# Fitting a nanobody to a strand and a helix of a STAS domain

A site made of a β-strand beside a helix poses two chemical problems at once. The strand offers backbone groups that need precisely aligned hydrogen-bond partners, while the helix presents a mix of polar, charged and nonpolar side chains. Here a nanobody (VHH) meets such a site on a STAS domain-containing protein from Sphingomonadales. All structures and outcomes below are computed predictions, plausible but untested by experiment.

Target sequence: MVVVFGESANIRAIEGIRTTLLEAFQLHDDLELDVSQVAEADLSFLQLIEAARKFAATEGKRIRLTAPATASLAALLDRAGILAGDPAGIDDFWLKGDVQ

Starting nanobody: QVQLQESGGGLVQAGGSLRLSCAASGNTSGINTMGWYRQAPGKEREFVAGIQRDGIAFYADSVKGRFTISRDNAKNTVYLQMNSLKPEDTAVYYCAVSSRRGLNEGDPDFYWGQGTQVTVSS

A model of the two together, with the target as the first chain:
Amino acid sequence: MVVVFGESANIRAIEGIRTTLLEAFQLHDDLELDVSQVAEADLSFLQLIEAARKFAATEGKRIRLTAPATASLAALLDRAGILAGDPAGIDDFWLKGDVQ
Amino acid sequence: QVQLQESGGGLVQAGGSLRLSCAASGNTSGINTMGWYRQAPGKEREFVAGIQRDGIAFYADSVKGRFTISRDNAKNTVYLQMNSLKPEDTAVYYCAVSSRRGLNEGDPDFYWGQGTQVTVSS
Repeated sequence: MVVVFGESANIRAIEGIRTTLLEAFQLHDDLELDVSQVAEADLSFLQLIEAARKFAATEGKRIRLTAPATASLAALLDRAGILAGDPAGIDDFWLKGDVQ
Repeated sequence: QVQLQESGGGLVQAGGSLRLSCAASGNTSGINTMGWYRQAPGKEREFVAGIQRDGIAFYADSVKGRFTISRDNAKNTVYLQMNSLKPEDTAVYYCAVSSRRGLNEGDPDFYWGQGTQVTVSS
């Protein structure tokens, strides 16, 4: 299943996004996230997506991006200290997207 | 309750395009998610696409990149633009709505449309 987010992915939108991902995982084991239109993101979005990655791993499910994080999201990831320089981990998820 | 009216189905050659529409009427204030399922002869209904009131859209892998869902909240209408149609897309397409952010038949306030036939000839 491909989930396409709108422009706003911040603390004000986060409960709606959380519910969306939880309901999607109830029906599908493999989610692709399209964040290409996200313009307003903050740390709450990054933390929610990381929690979704851990949940998926625990449940034997998959989550990935359709494309690498945009320049603005990559900058936010860097400022938040989320990128660890580990190509097999969270950096691959955000910076390589669909591993291709 | 909620009534759903689909339109735009028909016969088209492979590689062609169709645009489906579904208008909701009645007690529509609780609708959050609108979208489409389809059922081919002898198969179970399968999810196609859905879109939330705030514009978050979600698609089955089988239609990714070929189908685009959109909605007009003022008209309570959802659209499905279907491009690059294949014979495998032949099915009855059902509009569906839900009060939830998903589009699950078990949701409270979930409603089906009557369906519209789409036939893709080779």

Numbering is sequential along each chain and follows no antibody scheme. Residues belong to the binder unless marked as the target's.

At the start, A57 and Y59 of CDR2 pair backbone to backbone with target V4 and V2. F58 lies against target M1 and V3, I56 rests on target F5, and Q52 hydrogen-bonds to target T20 in the helix. CDR3 meets that helix through R101, G102 and N104. Each variant makes one swap in the baseline, the best design so far.

## R101I

With R101I, the binder is predicted to bind the target far less strongly. The arginine lies along target G16 and T19 and hydrogen-bonds to the backbone of target G16, while its own backbone bonds to target E23. With isoleucine, no reliable binding arrangement emerges. A short, branched hydrocarbon probably cannot replace arginine's reach and polar tip. R101 stays.

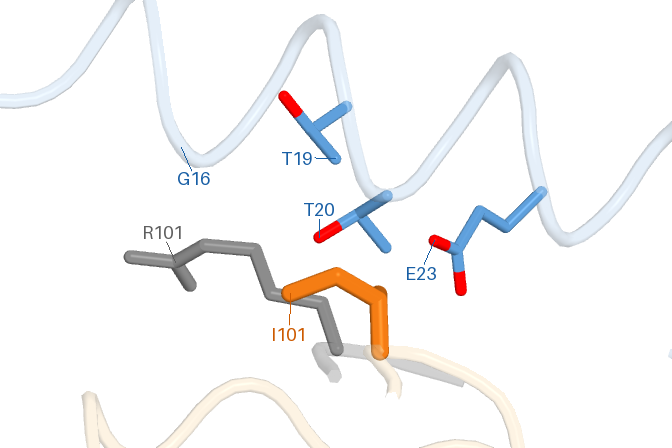
R101I beside target G16, T19, T20 and E23, with the old side chain in gray, the new one in orange and target residues in blue. In every panel, a dashed line is a polar contact in that particular model; the text follows the consensus of the predictions, so the two can differ.

## Q52Y

After Q52Y, the binder is expected to show a large loss in affinity relative to the baseline. Glutamine hydrogen-bonds to target T20, whereas the tyrosine variant cannot be placed on the target with confidence. Tyrosine can also form hydrogen bonds, but its rigid ring may be too bulky here. The swap is dropped.

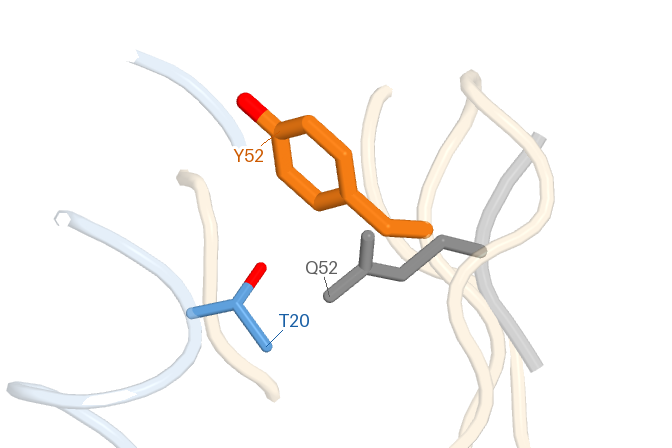
Q52Y beside target T20.

## G30S

G30S is a predicted winner for binding the target. Neither glycine nor serine at this CDR1 position keeps up any contact with the target, although F58 now also leans on target T20. Serine is less flexible than glycine and might steady the loop, but the contacts do not establish a cause. S30 joins the baseline.

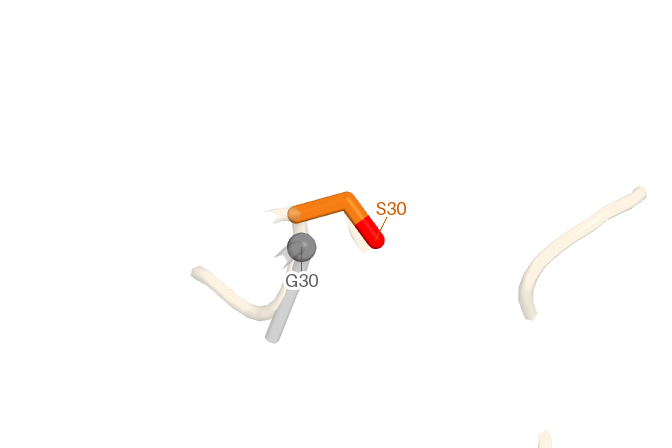
G30S, with no target residue near enough to draw.

## R100S

Computed against the baseline, R100S is negative for binding. Both arginine and serine at this CDR3 position only graze target E23, and the contact between F58 and target T20 disappears. Removing a positive charge near a glutamate may cost some attraction, though so faint a contact explains little. R100 stays.

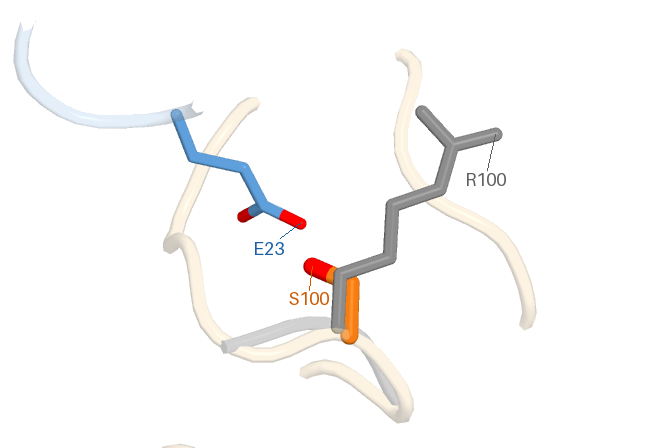
R100S beside target E23.

## F58L

Predicted affinity for the target improves after F58L. Leucine keeps phenylalanine's packing against target M1 and V3 but gives up target T20. Meanwhile, contacts seen in the starting design return: R101 hydrogen-bonds to target G16 and E23, and N104 rests on target L27. The smaller side chain may satisfy the nonpolar strand residues while letting CDR3 settle on the helix. The baseline now carries S30 and L58.

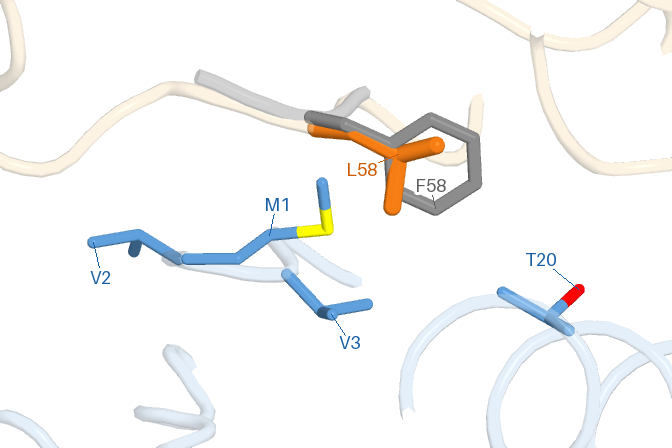
F58L among target M1, V2, V3 and T20.

## I56V

Compared with the baseline, I56V is predicted to preserve affinity. Isoleucine sits against target F5, while valine, one carbon smaller, merely brushes target V3, V4 and G6. The contact with target F5 therefore seems to contribute little. With no gain, I56 stays.

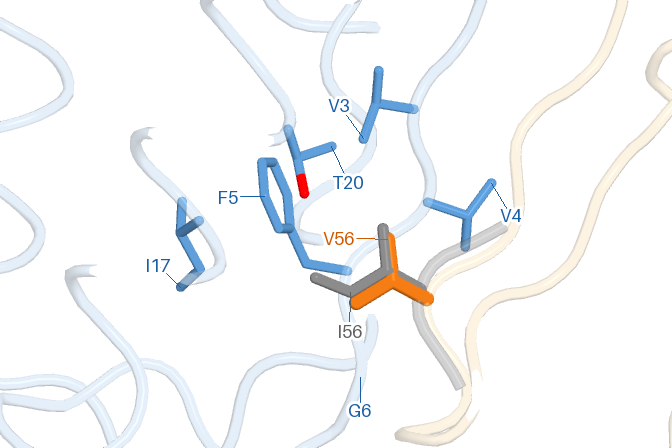
I56V among target V3, V4, F5, G6, I17 and T20.

## A57Y

With A57Y, the binder is expected to bind about as strongly as the baseline. The backbone hydrogen bond to target V4 survives and the ring adds packing against the same residue, but R101 loses its bond to the backbone of target G16. These changes may offset each other, or both may be minor. The swap is not kept.

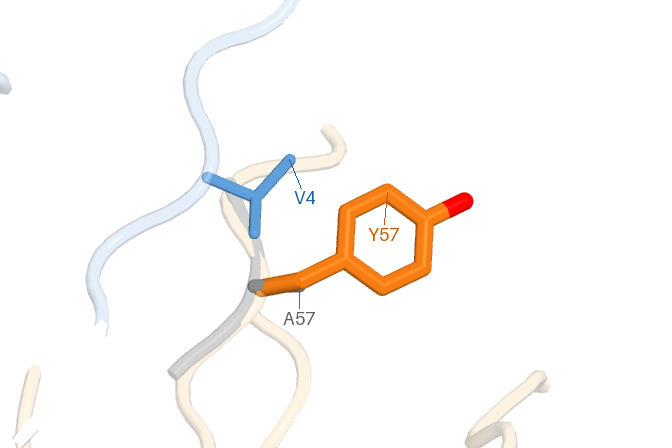
A57Y beside target V4.

## I56N

After I56N, modelled affinity falls far below that of the baseline. Asparagine still touches target F5 and adds a hydrogen bond to the backbone of target G6, while L58 loses contact with target M1. Since valine is tolerated here, polarity is a likelier problem than size. An amide must shed water to enter an interface, and a new hydrogen bond need not repay that cost. I56 stays.

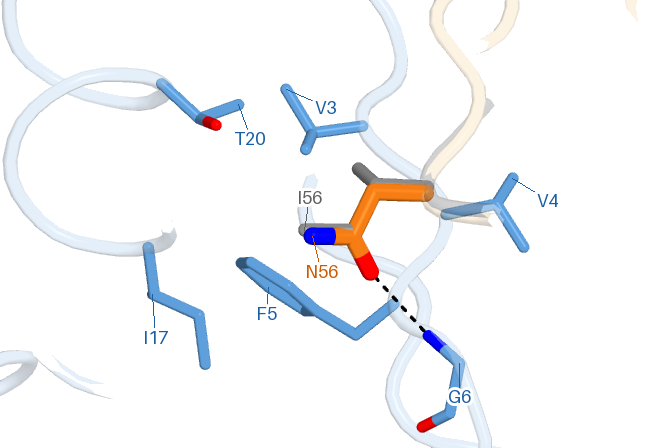
I56N among target V3, V4, F5, G6, I17 and T20.

## A57G

A57G is neutral for predicted binding. Glycine makes the same backbone hydrogen bond to target V4 as alanine and tyrosine do. That such different residues fare alike suggests that this position works mainly through its backbone. The baseline keeps A57.

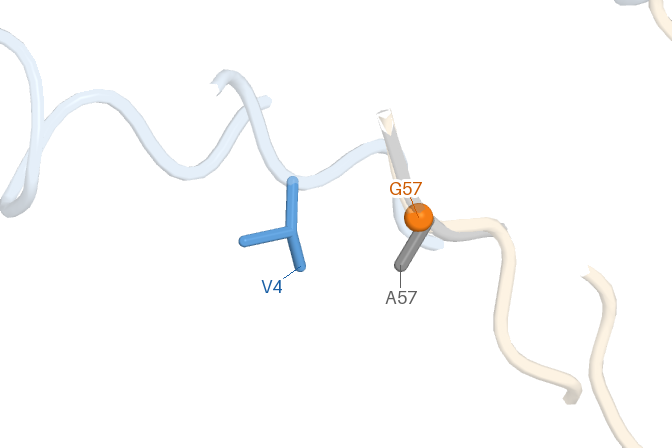
A57G beside target V4.

## L58V

Against the baseline, the computed outcome of L58V is strongly negative for binding. Leucine covers target M1 and V3, but the valine variant yields no trustworthy complex. Valine is shorter and branches closer to the backbone, so it may fail to reach a patch that both leucine and phenylalanine can cover. L58 stays.

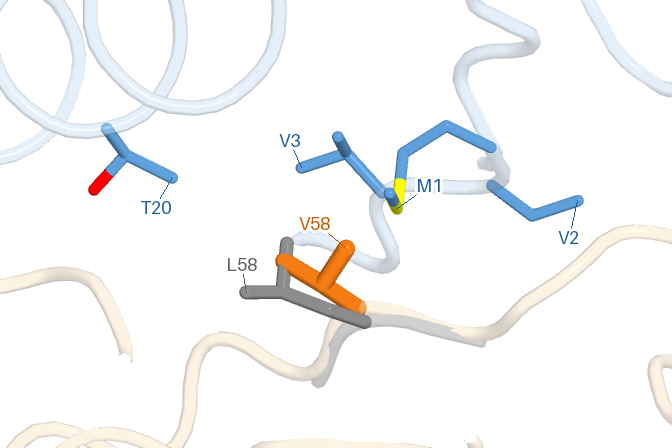
L58V among target M1, V2, V3 and T20.

## R100S in the presence of L58

Predicted affinity is essentially unchanged when R100S is made in the baseline carrying L58. Arginine now lies against target E23, serine hardly reaches it, and the swap also takes L58 off target M1. These contacts do not explain why the earlier penalty is absent, but the comparison suggests that a swap's effect depends on the rest of the binder. R100 stays.

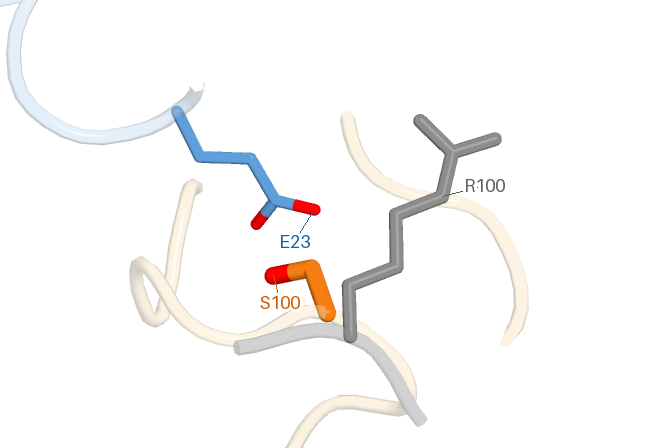
R100S beside target E23.

## R100T

R100T is predicted to maintain the baseline's affinity. Like serine, threonine reduces the packing against target E23 to a glancing touch. In this baseline, a small polar residue appears to serve about as well as arginine. The swap is not carried forward.

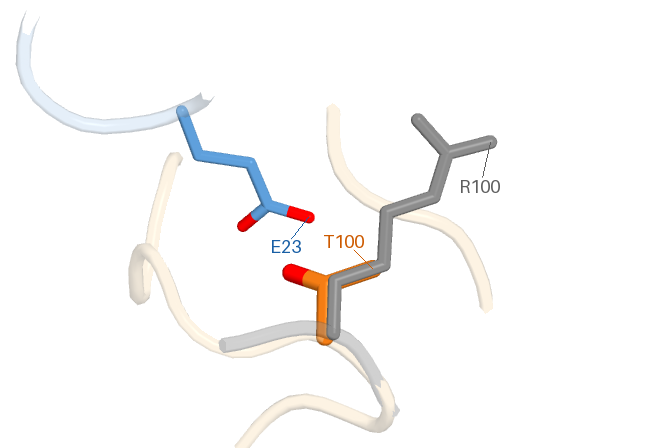
R100T beside target E23.

## G55Y

With G55Y, the binder is predicted to hold the target about as tightly as before. Tyrosine at this CDR2 position, like glycine, only skims target V4. Elsewhere, I56 gains contact with target I17, and R101 loses its hydrogen bond to target G16. The added ring apparently finds little target surface to use. G55 stays.

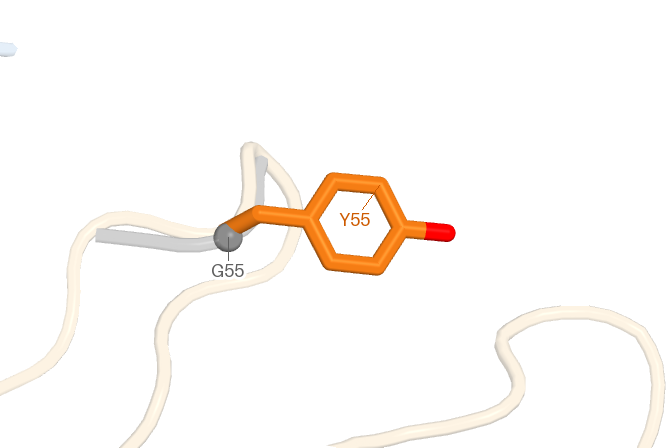
G55Y, with no target residue close enough to be shown.

## G102V

After G102V, the binder is expected to gain affinity over the baseline. Glycine offers only a backbone hydrogen bond to target E23. Valine keeps that bond and nestles against target T20, E23 and A24, which lie together on one face of the helix. Burying this surface probably outweighs the accompanying loss of the bond from R101 to target G16. V102 joins S30 and L58 in the baseline.

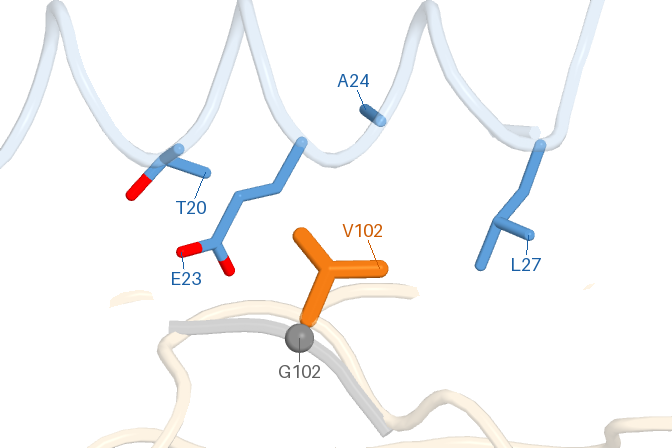
G102V among target T20, E23, A24 and L27.

## Q52N

Q52N counts as neutral for modelled binding. The shorter amide still hydrogen-bonds to target T20, while D54 comes against target G16 and I56 against target T20. Taken with Q52Y, this suggests that the position suits a modest amide of either length better than a large ring. The baseline keeps Q52.

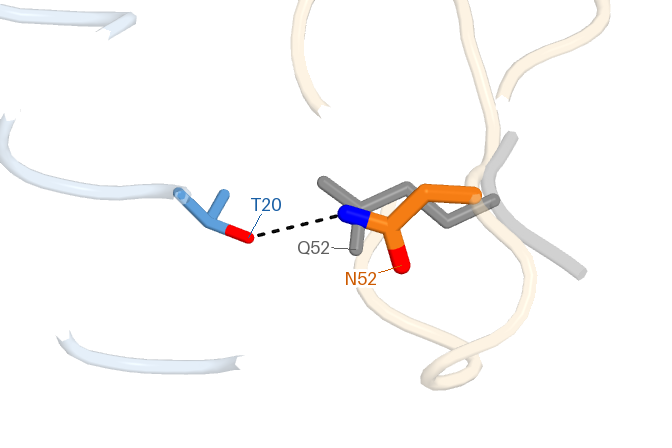
Q52N beside target T20.

## D107L

Computed against the baseline, D107L is flat for binding. Neither aspartate nor leucine at this CDR3 position makes lasting contact with the target. The salt bridge that R100 forms with target E23 in this baseline is lost at no evident cost. D107 stays.

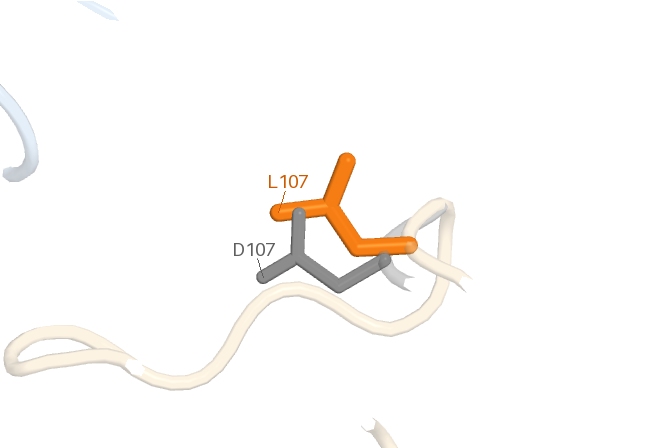
D107L, with no target residue near enough to draw.

## G30S, F58L and G102V together

The best design overall carries G30S, F58L and G102V. It is predicted to bind far better than the starting nanobody, and its interface is modelled with confidence.

Final sequence: QVQLQESGGGLVQAGGSLRLSCAASGNTSSINTMGWYRQAPGKEREFVAGIQRDGIALYADSVKGRFTISRDNAKNTVYLQMNSLKPEDTAVYYCAVSSRRVLNEGDPDFYWGQGTQVTVSS

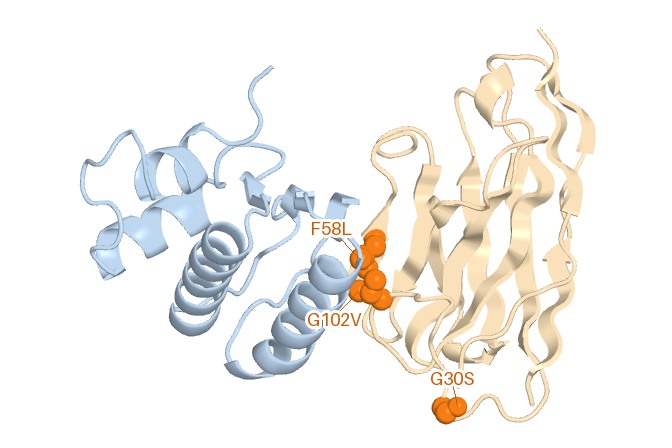
The whole final complex, with the target in pale blue, the binder in pale orange and the side chains changed by G30S, F58L and G102V as orange spheres.

## What this target wants from a binder

Along the strand, the predictions favor backbone pairing from positions 57 and 59 to target V4 and V2, with leucine at 58 covering target M1 and V3. Phenylalanine there does less well, and valine far worse. Position 57 accepts small or large side chains, while 56 prefers a nonpolar one such as isoleucine or valine. The framework adds contacts that no swap tests: F47 and D61 meet target M1, and K64 touches target V2 and forms a salt bridge with target D34.

Along the helix, the predictions favor an amide at 52 to bond with target T20, arginine at 101 to lie along target G16, T19 and T20, and valine at 102 to cover target T20, E23 and A24. Arginine at 100 pairs with target E23, although small polar residues match it in the baseline carrying S30 and L58. Away from the interface, serine is favored over glycine at 30 for reasons that remain unclear.

The swaps to avoid, on these predictions, are a bulky ring at 52, a polar amide at 56, and shorter β-branched residues at 58 or 101. Added nonpolar bulk is favored where it fits directly against the helix, as at 102, and brings no predicted benefit at 55, 57 or 107.